# Designing a Minibinder Against a Bacterial Hemerythrin

The target was a hemerythrin family protein from Betaproteobacteria, possibly a single domain of it.

Target sequence: MSMMEWNDNLVLGHSRIDADHKRLVGLINQLSDAMAGGKGKNVCGHVLDELIAYTRTHFAMEEQLMATHRYARALDHKTEHAKLVEEVLDFKSKYDAGTVTLSVSLLRFLVEWLTHHILESDKDLAQAIPPG

The site lay mainly on helices, where the target's nonpolar Phe91, Leu106, Phe109 and Trp113 sat among polar residues such as Lys83, Glu87, Glu112, His116 and Glu120. An 87-residue minibinder met it with loops, helices and strands.

Starting binder sequence: MRFFRRLLRNGRGRVSNPLLYVRAMLFDGASKAEARRALDKILRAAEGRRRRRRIRARFSLDGEEYAFSISESVFDLHARRLRRELR

All structures and binding outcomes here were computed, and none was measured. Each round mutated the working design, meaning the best binder so far, and was compared with it.

## Round 1: Leu20→Pro/Arg81→Tyr

Leu20, in the binder's first helix, rested against the target's Phe109, Glu112, Trp113 and His116. Arg81, in its third helix, formed a salt bridge with Glu112. Predicted affinity was much lower, and the pair was discarded. Pro20 no longer reached His116, Tyr81 only grazed Glu112, and the binder shifted. Proline lacks the backbone NH that helical hydrogen bonding requires, so distortion, the lost salt bridge or both could have been responsible.

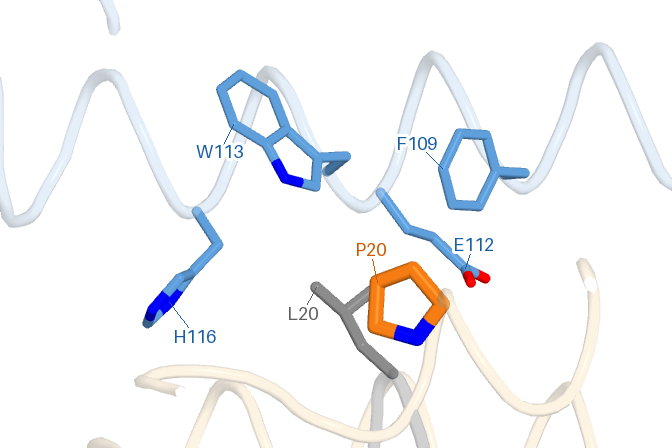
Leu20→Pro beside target Phe109, Glu112, Trp113 and His116, with the old side chain in gray, the new in orange and target residues in blue. The close-ups each come from a single predicted structure, whose polar contacts are dashed; the description keeps to bonds found in a majority of the models.

## Round 2: Phe3→Tyr/Arg6→Tyr

In the binder's N-terminal loop, Phe3 lay against the target's Asp90, Phe91 and Lys94, while Arg6 brushed Lys83 and Glu87. The variant had lower predicted affinity and was dropped. Tyr6 remained peripheral, and Tyr3 left the Phe91 patch, only skimming Glu87. A hydroxyl may have been awkward to bury there, although neither mutation was tested alone.

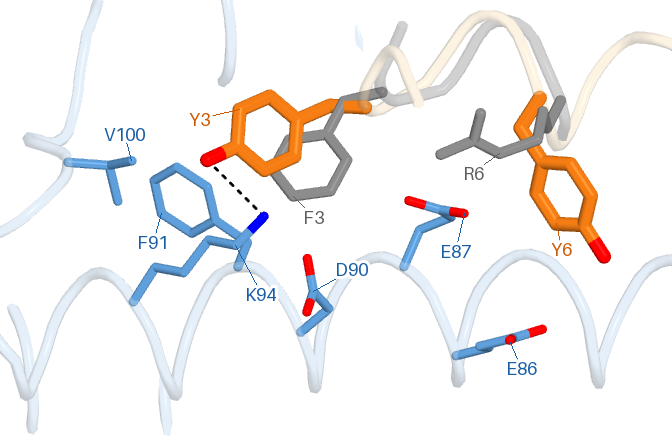
Phe3→Tyr/Arg6→Tyr near target Glu87, Asp90, Phe91 and Lys94.

## Round 3: Phe3→Lys

Lysine replaced the binder ring that contacted target Asp90, Phe91 and Lys94. Predicted affinity was lower, so Phe3 stayed. Lys3 hardly reached the target, and binder Leu7 lost its contact with target Trp113. A flexible, charged chain was apparently a poor substitute for a nonpolar ring, even near an aspartate.

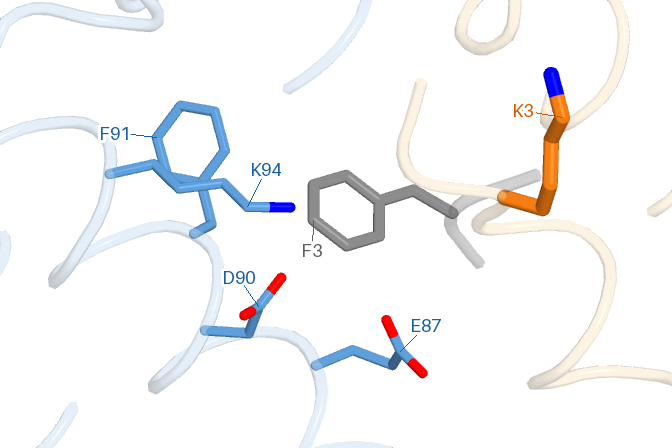
Phe3→Lys with target Glu87, Asp90, Phe91 and Lys94.

## Round 4: Leu7→Glu/Arg81→Ala

The binder's loop residue Leu7 nestled among target Lys83, Leu84, Glu87, Phe109 and Trp113, and its Arg81 paired with target Glu112. This combination gave much lower predicted affinity and was rejected. No reliable bound structure emerged. Placing a carboxylate in a largely nonpolar hollow was probably costly, but alanine also removed a salt-bridging group.

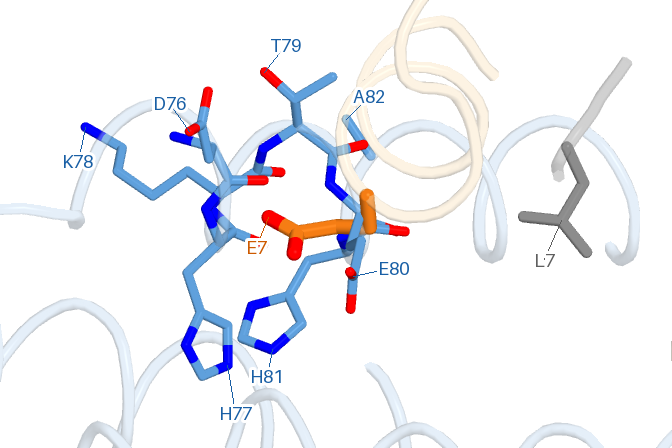
Leu7→Glu in the variant laid onto the earlier pose, with target residues Asp76 through Ala82.

## Round 5: Arg9→Lys

Arg9, in the binder's N-terminal loop, made a backbone hydrogen bond to target Lys83. Predicted affinity was essentially unchanged, and arginine was retained. Lys9 made the same bond, as expected when a contact uses the main chain and the substitution preserves charge.

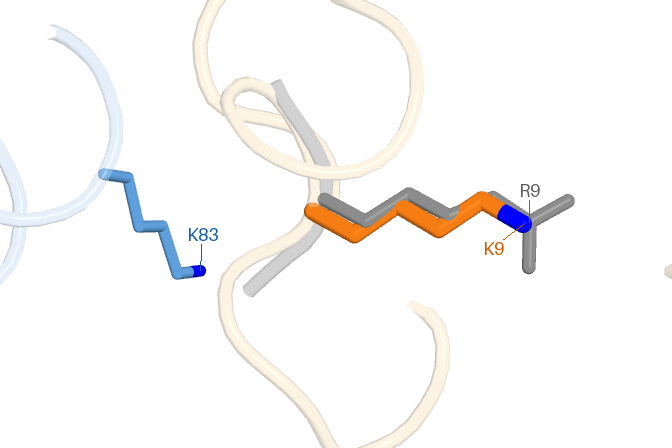
Arg9→Lys next to target Lys83.

## Round 6: Arg23→Ser

From the binder's first helix, Arg23 leaned on target Arg108 and Glu112, bringing two positive charges close together. With serine, predicted affinity was lower, and the mutation was set aside. Ser23 hydrogen-bonded to Glu112, while binder His78 lost its bond to that side chain. The packing of a large residue seemingly mattered more than relief from charge repulsion.

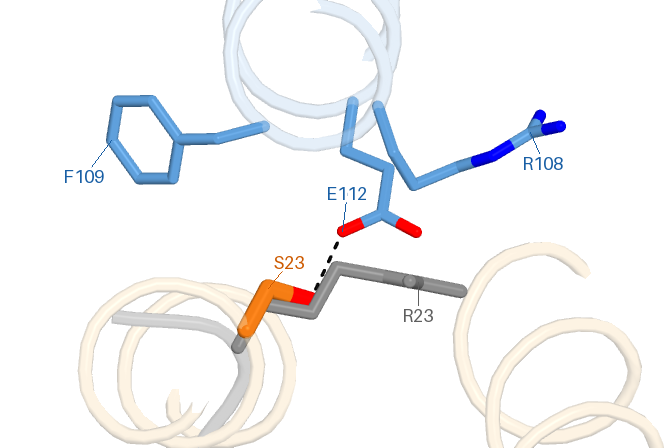
Arg23→Ser near target Arg108, Phe109 and Glu112.

## Round 7: Ser69→Glu

Ser69, on the binder's second strand, had no persistent contact with the target. Predicted affinity was higher, and Glu69 entered the working design. It made no steady contact either. Elsewhere, binder Val74 lost its packing on target His116, and binder His78 lost a hydrogen bond to target Glu112. These contacts did not explain the gain.

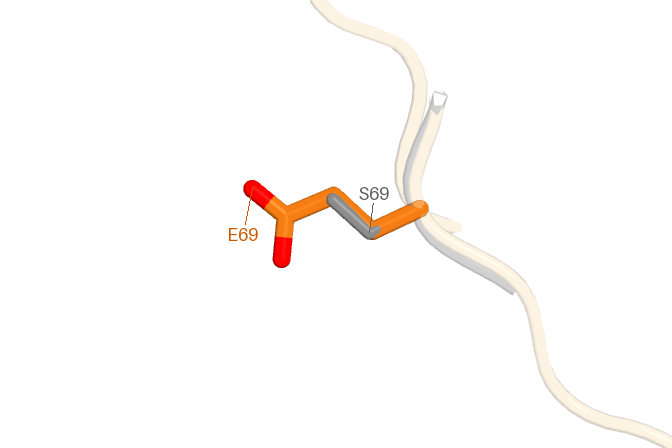
Ser69→Glu, with no target residue close enough to be drawn.

## Round 8: Arg6→Leu/Arg54→Trp

In the new working design, loop residue Arg6 formed a salt bridge with target Glu87, and Arg54, on the first strand, formed one with target Glu120. Replacing both left predicted affinity lower, so the arginines stayed. Trp54 scarcely met Glu120. Leu6 occupied the hollow by target Phe109 and Trp113 that Leu7 had used, suggesting that the loop had slipped. This rearranged packing apparently did not repay the lost charge pairs.

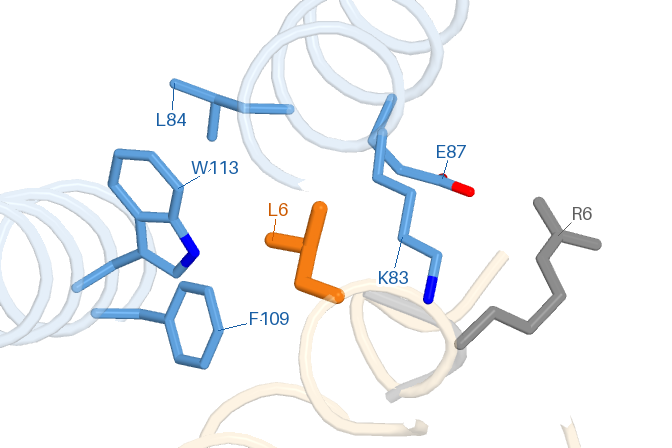
Arg6→Leu, with the old binder laid onto the new pose, among target Lys83, Leu84, Glu87, Phe109 and Trp113.

## Round 9: Phe27→Lys

Phe27 projected from the binder's first helix onto target Phe91, Ser105 and Leu106. Much lower predicted affinity ruled out the lysine. The variant could not be placed on the target with confidence. Most likely, a charged amine could not stand in for a ring that covered nonpolar surface.

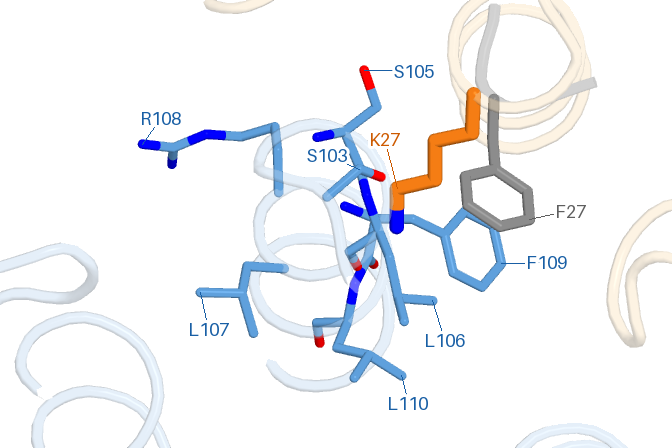
Phe27→Lys in the variant laid onto the earlier pose, near target Ser105, Leu106 and Phe109.

## Round 10: Phe3→Asn

The binder's Phe3 now touched target Val100 as well as Asp90, Phe91 and Lys94. Asparagine gave much lower predicted affinity and was not kept. Asn3 made only glancing contact with target Glu87, and neighboring binder Phe4 lost its backbone hydrogen bond to that residue. A short polar side chain probably left the loop without an anchor.

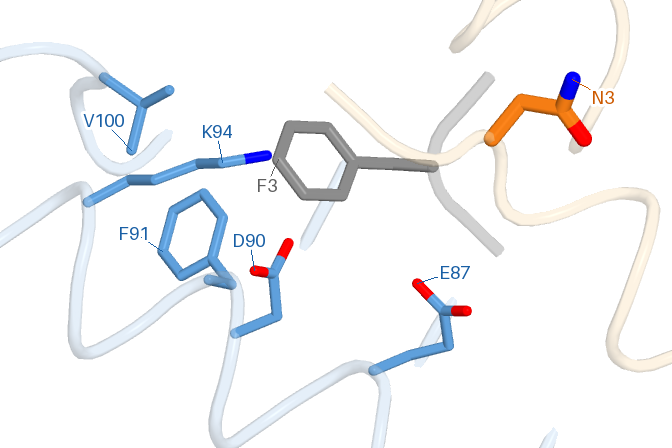
Phe3→Asn with target Glu87, Asp90, Phe91, Lys94 and Val100.

## Round 11: Asn17→His

Asn17, in the loop before the binder's first helix, both touched and hydrogen-bonded to target His116. Predicted affinity was much lower, and asparagine remained. His17 kept the packing but lost the bond, and binder Leu20 drew away from His116. Although histidine can form hydrogen bonds, its ring presumably could not reproduce the geometry of the small amide.

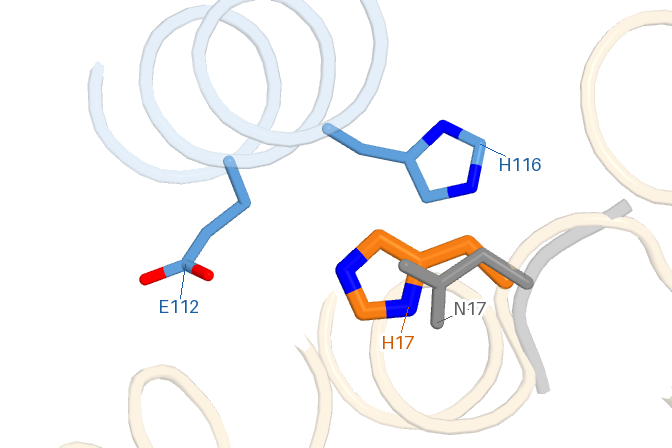
Asn17→His beside target Glu112 and His116.

## Round 12: Phe3→Gln/Arg81→Leu

This round exchanged the binder's Phe3, on the target's Phe91 patch, and its Arg81, salt-bridged to target Glu112. The result was lower predicted affinity, and neither mutation was adopted. Gln3 touched target Glu87 and hydrogen-bonded to Asp90 but abandoned Phe91, while Leu81 merely rested on Glu112. The new contacts seemed insufficient to replace aromatic packing and a charge pair together.

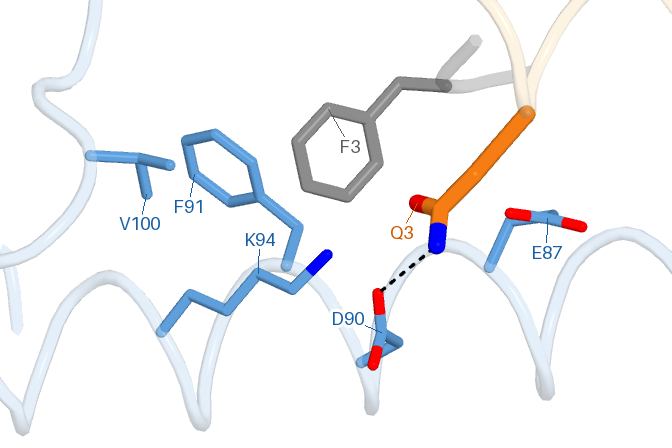
Phe3→Gln near target Glu87, Asp90, Phe91, Lys94 and Val100.

## Round 13: Arg23→Tyr/His78→Phe

Binder Arg23 still lay against target Arg108 and Glu112. His78, in the third helix, touched target Thr115 and His116 and hydrogen-bonded to the backbone of Glu112. The pair brought higher predicted affinity, and both were carried forward. Tyr23 lay on Glu112, while Phe78 spanned Glu112, Thr115 and His116. Removing charge repulsion without losing bulk may have helped, as may the broader packing at position 78, but their shares could not be separated.

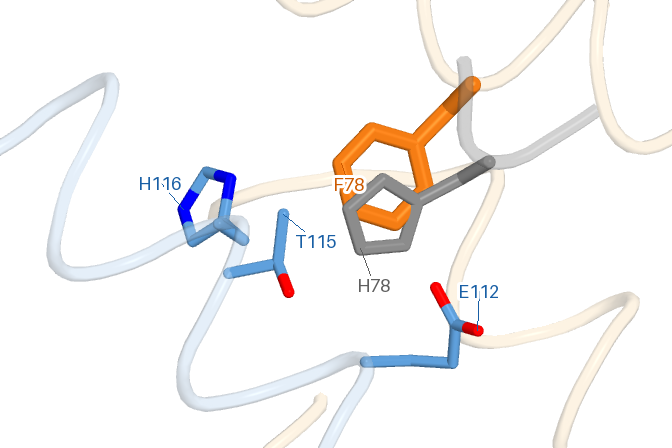
His78→Phe against target Glu112, Thr115 and His116.

## Round 14: Asn17→Gln/Ala24→Leu

Binder Asn17 held its hydrogen bond to target His116, and Ala24, in the first helix, touched target Phe109. Predicted affinity came out lower, leaving the working design as it was. Leu24 still met Phe109, but Gln17, like histidine before it, touched His116 without bonding. The longer amide may have been misaligned, though crowding by the leucine was also possible.

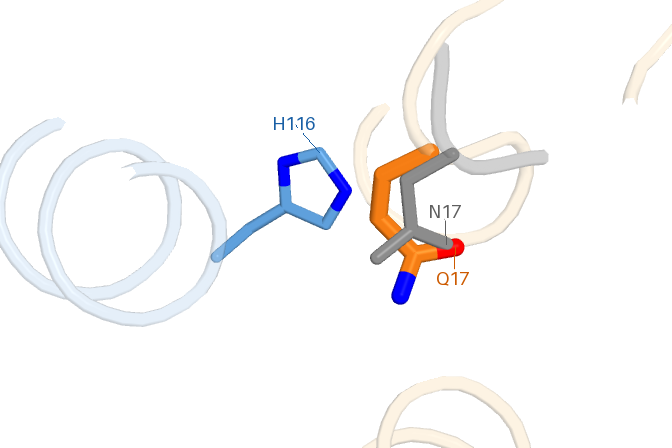
Asn17→Gln next to target His116.

## Round 15: Tyr23→Trp

The binder's Tyr23 rested on target Glu112. With tryptophan, predicted affinity was about the same, and tyrosine was kept. Trp23 made the same contact, suggesting that this position accepted either ring and gained nothing from the extra size.

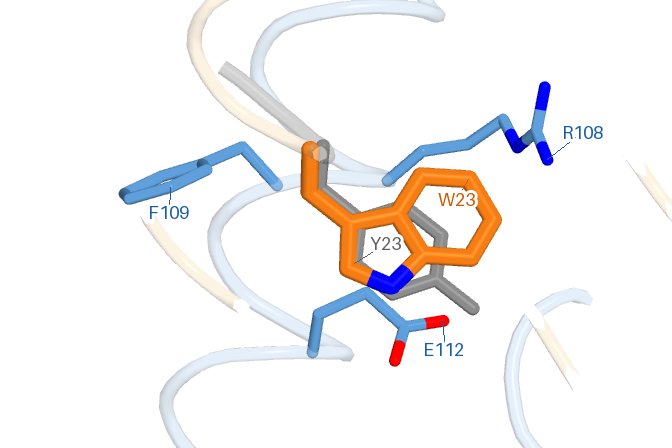
Tyr23→Trp near target Arg108, Phe109 and Glu112.

## Round 16: Val15→Leu

Val15 lay in a binder loop, without lasting contact with the target. Leucine yielded higher predicted affinity and joined the working design. Leu15 also stayed clear of the target, but binder Leu7 regained contact with target Phe109, and binder Asn10 made a backbone hydrogen bond to target Lys83. The mutation may have acted indirectly by settling the loop.

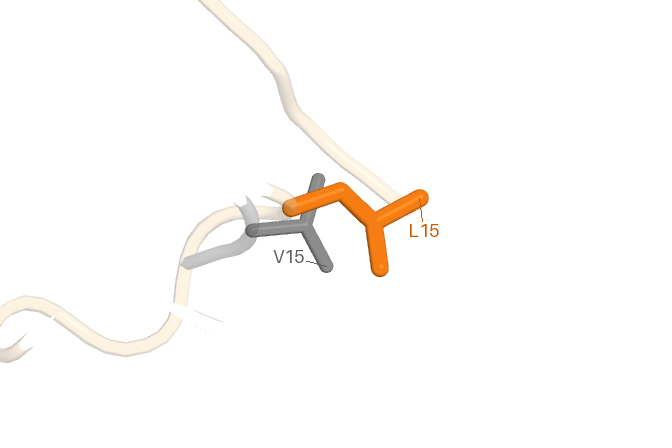
Val15→Leu, with no target residue near enough to be shown.

## Round 17: Tyr23→Arg/Val74→Phe

Binder Tyr23 contacted target Glu112, and Val74, in the third helix, contacted target Leu119 and Glu120. Predicted affinity was much lower, so both mutations were discarded. Arg23 formed a salt bridge with Glu112 but again approached target Arg108, and Phe74 extended onto target His116. Farther away, binder Phe4 lost target Phe91 and Leu110. Repulsion, added bulk or both may have disturbed the wider fit.

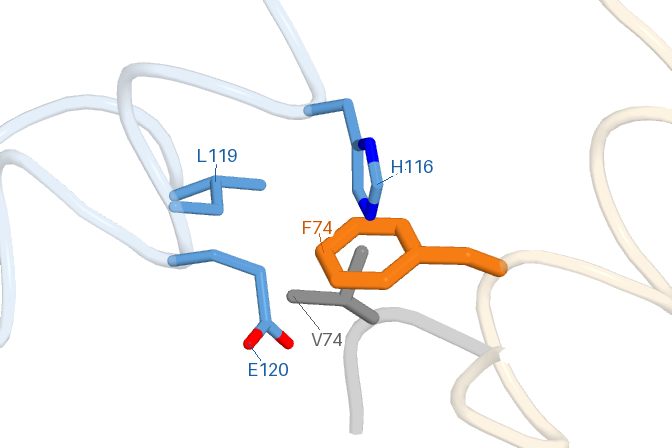
Val74→Phe beside target His116, Leu119 and Glu120.

## Round 18: Leu7→Met/Phe78→Leu

Binder Leu7 filled the hollow by target Leu84, Phe109 and Trp113, while Phe78 covered target Glu112, Thr115 and His116. The double mutant was lower in predicted affinity and was not retained. Met7 preserved the leucine's contacts, whereas Leu78 reached only Thr115. This pointed to the missing ring as the likelier cause, although binder Arg6 also lost its salt bridge to target Glu87.

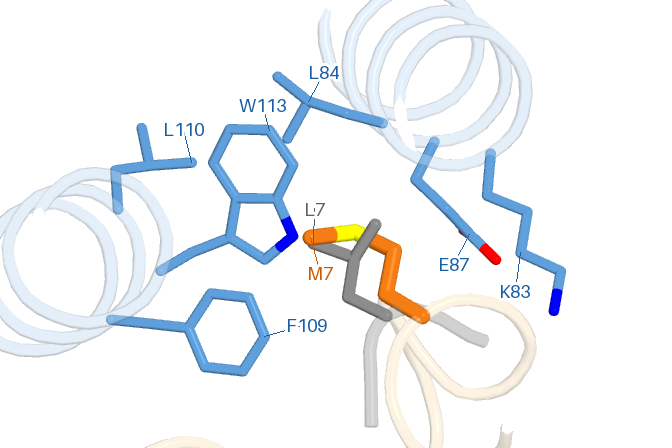
Leu7→Met among target Lys83, Leu84, Glu87, Phe109 and Trp113.

## The final design

The best design, from round 16, carried Val15→Leu/Arg23→Tyr/Ser69→Glu/His78→Phe. Its predicted affinity was much higher than that of the starting binder, and its interface was modelled with confidence.

Final binder sequence: MRFFRRLLRNGRGRLSNPLLYVYAMLFDGASKAEARRALDKILRAAEGRRRRRRIRARFSLDGEEYAFEISESVFDLFARRLRRELR

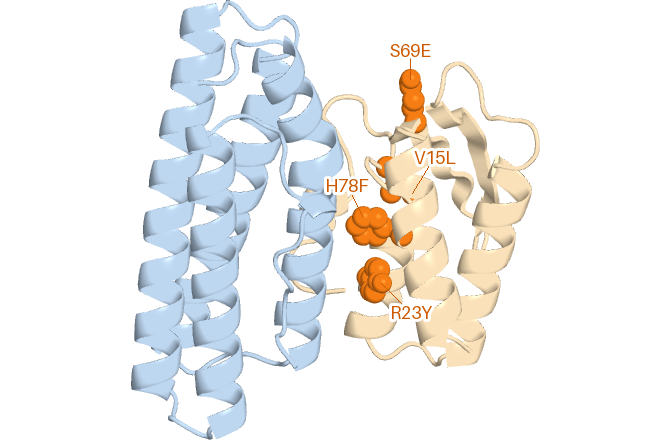
The final complex, with the target in pale blue, the binder in pale orange and side chains that differ from the start as orange spheres.

## What this target wants from a binder

The predictions favored nonpolar side chains over the target's Phe91, Leu106, Phe109 and Trp113, supplied by binder Phe3, Phe4, Leu7, Leu20 and Phe27. Single mutations supported Phe3 and Phe27 most directly. Around target Glu112 and His116, they favored a large neutral ring at binder position 23, phenylalanine at 78 and a hydrogen-bonding asparagine at 17. The binder's Arg6, Arg54 and Arg81 complemented target Glu87, Glu120 and Glu112, respectively, though each was only mutated alongside another residue. Leu15 and Glu69 raised predicted affinity without steady target contact.

The predictions argued against polar or charged replacements for the nonpolar anchors, a small residue at 23 and larger residues at 17. With less certainty, because the evidence came from paired mutations, they also disfavored proline at 20, a bulky ring at 74 and a positive charge beside the target's Arg108.